Researcher: The target is a DUF2958 domain-containing protein from Mucilaginibacter.

Target sequence: MENKYPKLFTDEQFSKLIENGSDNSFEKDYPPVVKLFMTNTLCTWLISELDPGYPEIAFGLCDLGMGFPEMGSVSIQKLLDAEDFWRCIKRDNFFEGNYPLSVYAYAARRDEAITENETALKNAAKALKL

Starting minibinder: VNIDNVKRVIEKAIRALALEAAALPGDGTATATLLAKADDASAFNDDFQDQVRDIIESAVEGLDDGDLESVEYDLEVDPETGSLIITIRITA

Predicted starting complex, target first:
Amino acid sequence: MENKYPKLFTDEQFSKLIENGSDNSFEKDYPPVVKLFMTNTLCTWLISELDPGYPEIAFGLCDLGMGFPEMGSVSIQKLLDAEDFWRCIKRDNFFEGNYPLSVYAYAARRDEAITENETALKNAAKALKL
Amino acid sequence: VNIDNVKRVIEKAIRALALEAAALPGDGTATATLLAKADDASAFNDDFQDQVRDIIESAVEGLDDGDLESVEYDLEVDPETGSLIITIRITA
Repeated sequence: MENKYPKLFTDEQFSKLIENGSDNSFEKDYPPVVKLFMTNTLCTWLISELDPGYPEIAFGLCDLGMGFPEMGSVSIQKLLDAEDFWRCIKRDNFFEGNYPLSVYAYAARRDEAITENETALKNAAKALKL
Repeated sequence: VNIDNVKRVIEKAIRALALEAAALPGDGTATATLLAKADDASAFNDDFQDQVRDIIESAVEGLDDGDLESVEYDLEVDPETGSLIITIRITA
């Protein structure tokens, strides 16, 4: 499948996201592959899967900066349609997803925001017995 | 729209929500919002939505540590995009 969102995903990231979203693996709690954010806002998304039939639909962890990060789906096209002169969707090129998505979700719920703090993530993994 | 893909995402979300709700201090409530897309919004008719409700209820029934206090869900077709919005709330 050709990369439908080359602004946001590398070809390798796009392929991994589609692979994770396909029903071919018995492992279901994938690490986030990419971190997206909107400039000049507190909005952040950790994305672990794309729907292979409708790659616009992403699954991950959403933090809109209101203290209630939540796991769920988001439309990539809706994010791009929300851009304006000051607020653009960008990829964090330094992000590495070293824990399953559920670990990030647990840590984010406790911190009231998405965190990459290693201590918080290790504590979350221990609490979930991962 | 592929109902099997919707089922897979719902099952994944419910498993994660149940773990989050049971592991959190305090009231133990966790929520997820899921989206499904189709070429035509008419695909999200009453029969399709009933199938989604059955998937949610079956996934909750299949939880190994399912001493959940409540599971609430809502389905809505977004009039602007034609997508199906699935909201699931789990309290443990």

Modeller: Every structure and outcome here is computed, not measured, with each effect drawn from a comparison of predicted interfaces.

Researcher: What does N5R do? The binder's N5, in helix 1, only grazes target D51 and P52.

Modeller: It is predicted to bind better and becomes the parent, the design to beat. R5 forms a salt bridge with target E49, lies against G21 and D51, and hydrogen-bonds to the G21 backbone, which binder R8 stops doing. A long, positive side chain probably suits this acidic patch.

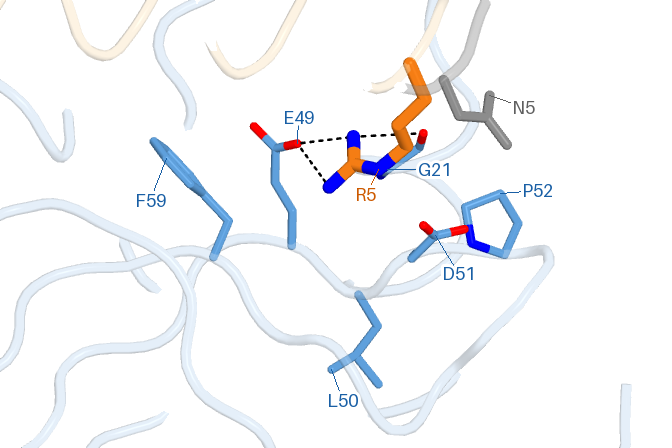
N5R near target G21, E49 and D51, with the old side chain gray, the new one orange and target residues blue. Throughout, dashed lines are the polar contacts of just the one model drawn; the text goes by what most predictions agree on, which may be fewer bonds.

Researcher: How about R5Q/A13S/A32D/L34T? Besides changing R5, it replaces A13, which brushes target M71, and two strand 1 residues: A32, lightly touching target E70 and M71, and L34, resting on target F59 and G72.

Modeller: This is expected to be a far weaker binder, with no reliable placement on the target. Losing arginine's charge, putting an acid near E70 or making the F59 contact polar could each hurt, but their effects cannot be separated.

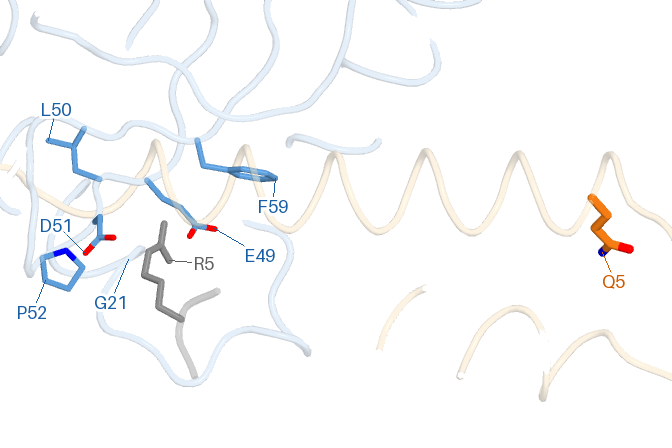
R5Q overlaid on the parent's pose, near target G21, E49 and D51.

Researcher: And L24F? L24 sits in the loop after helix 1, against target R109.

Modeller: The variant is predicted to bind much worse. F24 finds no consistent partner, binder E20 loses target A105 and its salt bridge to R109, and binder V1 loses its backbone hydrogen bond to target Y54. The rigid ring may fit poorly here and shift the binder.

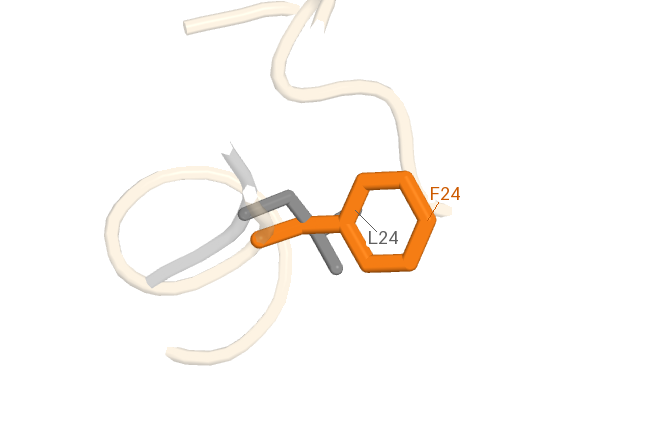
L24F with the parent overlaid on the variant's pose, and no target residue close enough to draw.

Researcher: L19, in helix 1, leans on target L128. What happens with L19R?

Modeller: Predicted binding is about the same, so L19 stays. R19 also leans on L128, presumably using the nonpolar stem of its side chain in place of leucine.

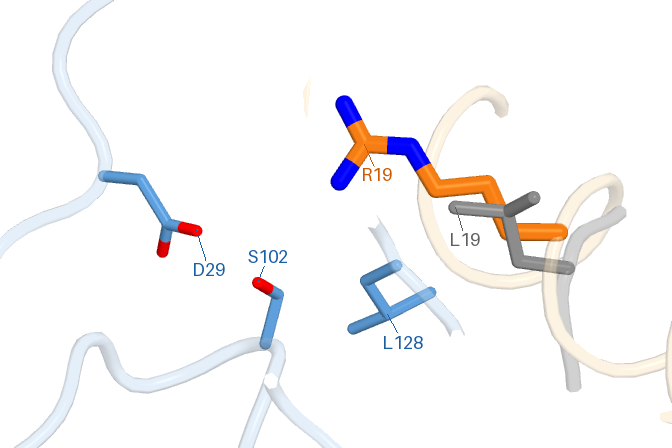
L19R beside target D29, S102 and L128.

Researcher: Take R8M/R15K/E20A/L24K. R8 now hydrogen-bonds to the target's D23 backbone and lies along N24, S25 and F26, while R15 has no regular partner. E20 touches target A105 and pairs with R109, which L24 also contacts.

Modeller: A far weaker binder is expected, and the complex cannot be modelled with confidence. Removing E20's negative charge while adding a lysine near R109 looks unfavorable, though losing R8's hydrogen bond could matter too.

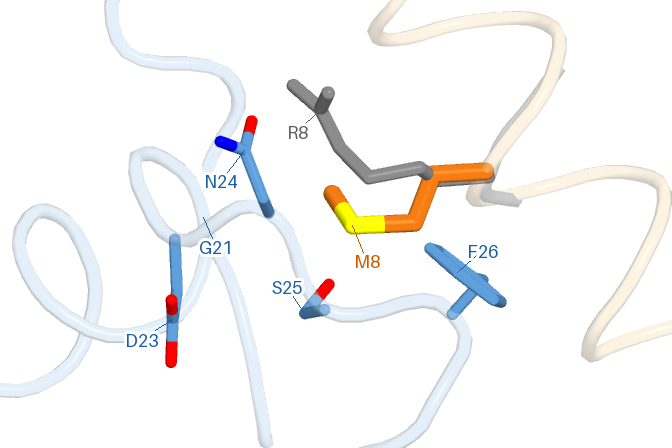
R8M overlaid on the parent's pose, beside target D23, N24, S25 and F26.

Researcher: What about V9I, where the helix 1 valine meets target F59?

Modeller: No real change is predicted, and the parent stands. I9 covers the same ring. Binder R15 gains a salt bridge with target E27, and binder E20 trades packing on A105 for R109, while V1 loses its bond to Y54. These shifts may offset one another.

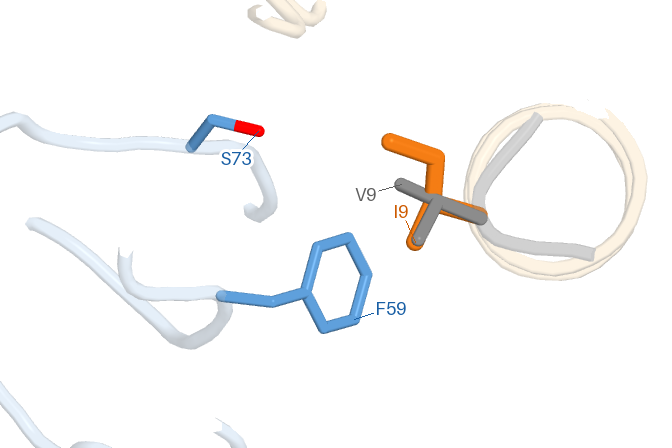
V9I near target F59 and S73.

Researcher: Suppose it comes as part of V9I/E11Q/T81D/S83F. E11 in helix 1 skims target F26, and neither loop residue T81 nor strand 3 residue S83 has a lasting contact.

Modeller: That combination is predicted to bind better, and all four substitutions pass into the new parent. I9 stays on F59, Q11 settles against F26, D81 forms a salt bridge with target K78, and F83 spreads across target E56, I57, S75 and K78. V1 again loses its bond to Y54. Since V9I alone was neutral, the broader interface may explain the gain, but no single substitution can be credited.

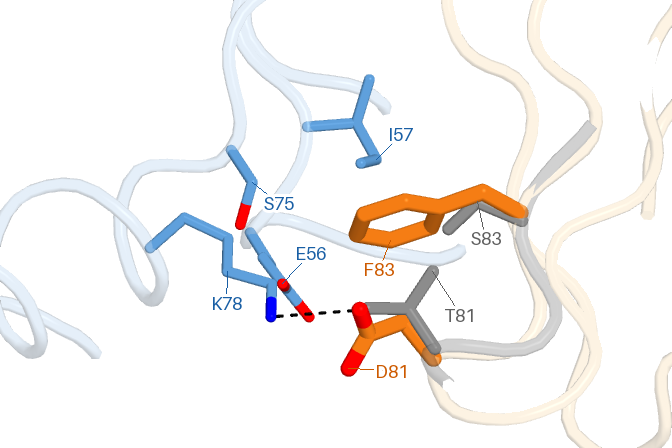
S83F and T81D beside target E56, I57, S75 and K78.

Researcher: Does L19R behave differently in this parent, where L19 still rests on target L128?

Modeller: Again the prediction is essentially unchanged, and it is not kept. R19 holds the L128 contact, with no salt bridge to make use of its charge.

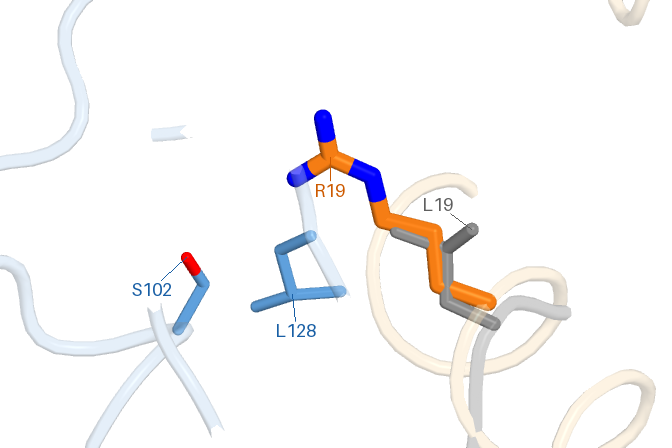
L19R near target S102 and L128.

Researcher: And L19M at that same L128 contact?

Modeller: It is expected to bind about as well as the parent, which stays. M19 meets L128, and binder L35 picks up target S75. Leucine, arginine and methionine all seem able to supply the modest nonpolar contact here.

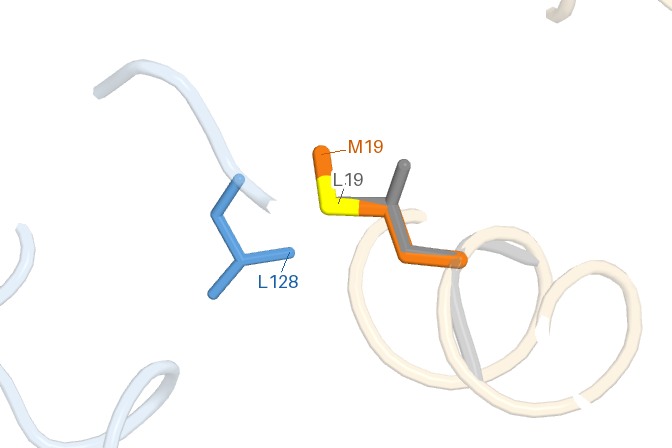
L19M beside target L128.

Researcher: Consider R5K/I9R/L24M/F83Y. R5 touches target G21 and pairs with E49, I9 sits on F59, L24 on R109, and F83 on the patch around S75.

Modeller: The variant is predicted to bind worse, despite several new polar contacts. K5 gives up E49, touches target P52, and hydrogen-bonds to N24 and the backbones of G21 and S22. R9 pairs with target D51 while staying on F59, M24 keeps R109, and Y83 adds hydrogen bonds to E56 and S75. The contacts don't clearly explain the drop, though burying a charge against F59 may be costly.

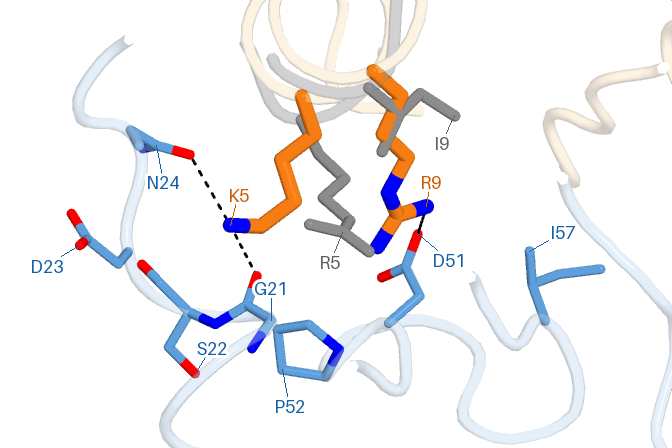
R5K and I9R near target G21, S22, N24, D51 and P52.

Researcher: What of R8I/A23E/L34A/K37E? R8 lies on target N24 and F26. A23 touches target Y106, and its backbone bonds to R110. L34 covers F59 and G72, while K37, in strand 1, contacts target Y54 and I57 and pairs with E56.

Modeller: Predicted binding is far worse, and no trustworthy arrangement emerges. E37 would face another acid at E56, and A34 would leave F59 less covered. Both are plausible causes, but the other two substitutions may share the blame.

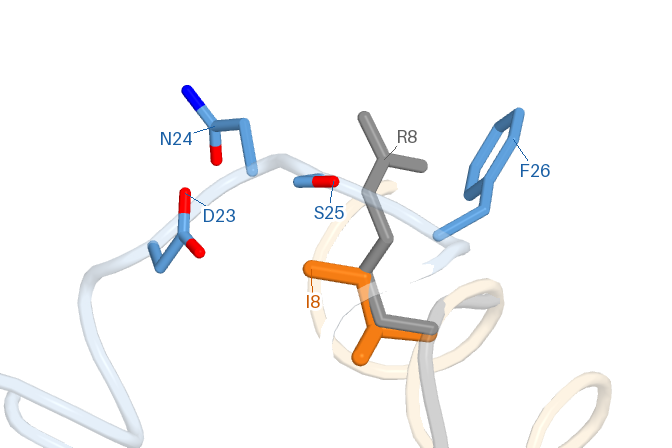
R8I overlaid on the parent's pose, near target D23, N24, S25 and F26.

Researcher: F83V puts a smaller side chain where the ring touches target E56, I57, S75 and K78. How does it fare?

Modeller: Predicted binding holds level, although V83 makes no persistent contact. The parent keeps F83, but the ring appears dispensable. The earlier gain may therefore owe more to Q11, D81 or the substitutions acting together.

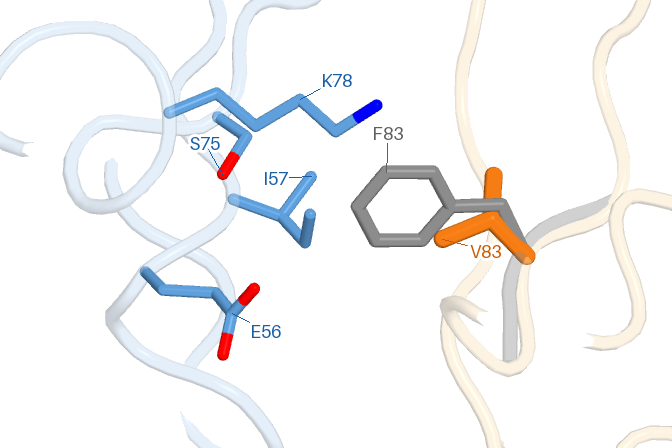
F83V near target E56, I57, S75 and K78.

Researcher: And V1A? The binder's first residue only just reaches target Y54.

Modeller: No appreciable difference is expected, so V1 remains. A1 is just as marginal against Y54, suggesting that this side chain contributes little.

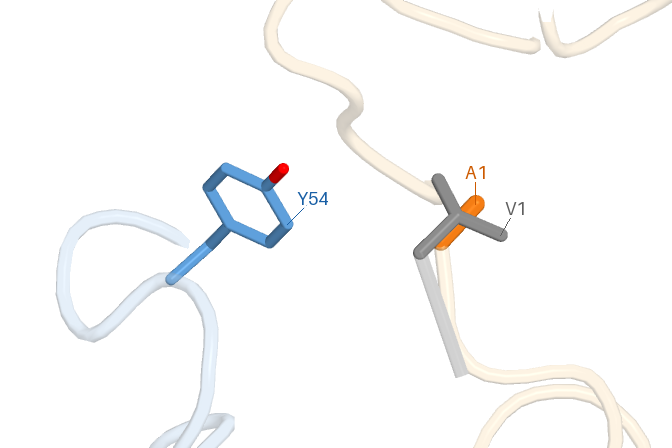
V1A near target Y54.

Researcher: A16, in helix 1, touches target M71. What does A16F do?

Modeller: It comes out about even with the parent in the predictions and is not adopted. F16 reaches target D29 and F59 as well as M71. Binder R5 gains P52, L35 gains S75, and the A23 backbone bonds to Y106. However, R5 loses E49, including the salt bridge, and K37 packs less against E56, so gains and losses may cancel.

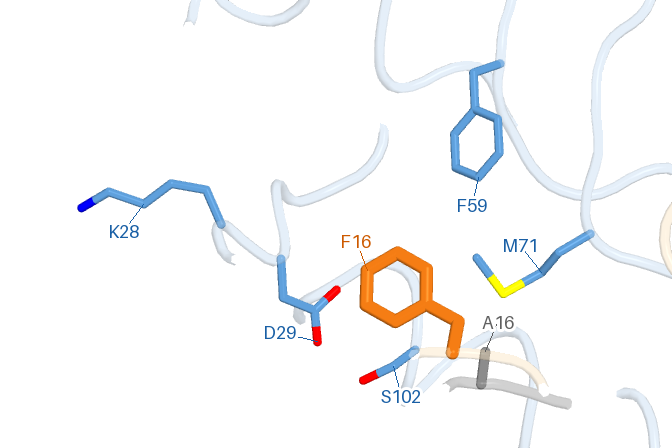
A16F among target K28, D29, F59, M71 and S102.

Researcher: How does A16L compare, starting from the same alanine on M71?

Modeller: This one is expected to be a stronger binder, and it becomes the parent. L16 also contacts D29, F59 and M71. The shifts at R5, A23 and K37 recur, and binder K12 now packs against target E49. Leucine may fill this largely nonpolar space more comfortably than a rigid ring, though such similar contacts don't settle why the two differ.

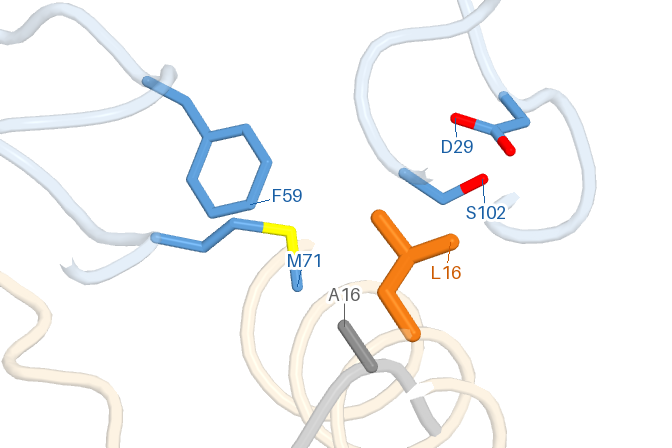
A16L among target D29, F59, M71 and S102.

Researcher: What about T33E? In strand 1, T33 makes a backbone-to-backbone hydrogen bond with target S73.

Modeller: The predicted effect is negligible, and T33 is retained. E33 makes the same bond, as one might expect when strands pair through their main chains.

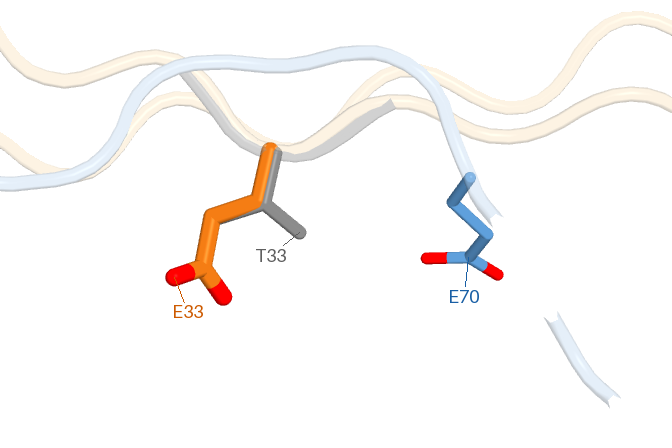
T33E near target E70.

Researcher: And V1L/I9L/Q11D/E20A? V1 grazes target Y54, I9 lies on F59, Q11 lies on F26, and E20 pairs with R109.

Modeller: The variant is predicted to bind worse and is set aside. L1 has no stable contact, L9 and D11 keep their partners, and A20 merely brushes target M71 and R109. Binder A23 and L24 shift toward target R109 and R110, with A23 losing its bond to Y106. Binder R8 loses a bond to the S25 backbone, and L16 loses D29. The missing R109 salt bridge is a reasonable suspect, but E20A never appears alone.

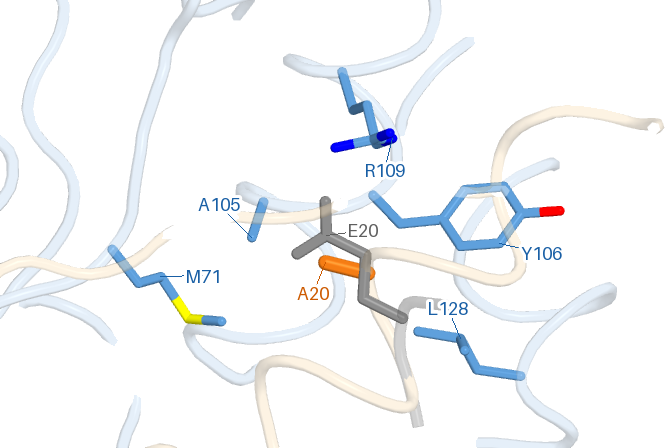
E20A near target M71, A105, Y106, R109 and L128.

Researcher: Which design is best overall?

Modeller: The one carrying N5R/V9I/E11Q/A16L/T81D/S83F. It has a confidently modelled interface and is predicted to bind far better than the starting design.

Final sequence: VNIDRVKRIIQKAIRLLALEAAALPGDGTATATLLAKADDASAFNDDFQDQVRDIIESAVEGLDDGDLESVEYDLEVDPEDGFLIITIRITA

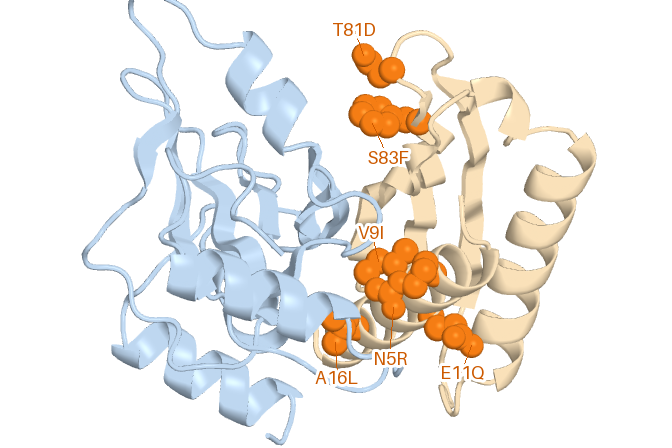
The final complex, with the target pale blue, the binder pale orange and side chains that differ from the start as orange spheres.

Researcher: So what does this target want from a binder?

Modeller: The predictions favor nonpolar cover for target F59 and M71, supplied by binder I9, L16 and L34. At position 16, leucine is preferred over both alanine and phenylalanine. Alongside, binder strand 1 pairs with target S73 through the backbones of T33 and L35, and L35 also covers target I57 and V74.

Around that center, the favored design matches charges. Binder R8 and K12 pair with target E49, K37 with E56, E20 with R109 and D81 with K78. Arginine beats asparagine at position 5, where it ends up hydrogen-bonding to target G21 and N24 rather than pairing with E49. Binder Q11 rests on target F26, and L24 on Y106 and R109. Positions 1, 19, 33 and 83 tolerate the single substitutions tried.

The clearest thing to avoid is phenylalanine at position 24. The predictions also disfavor variants that remove these charge pairs, shrink L34 or place a charge against F59, although that evidence comes only from combined substitutions.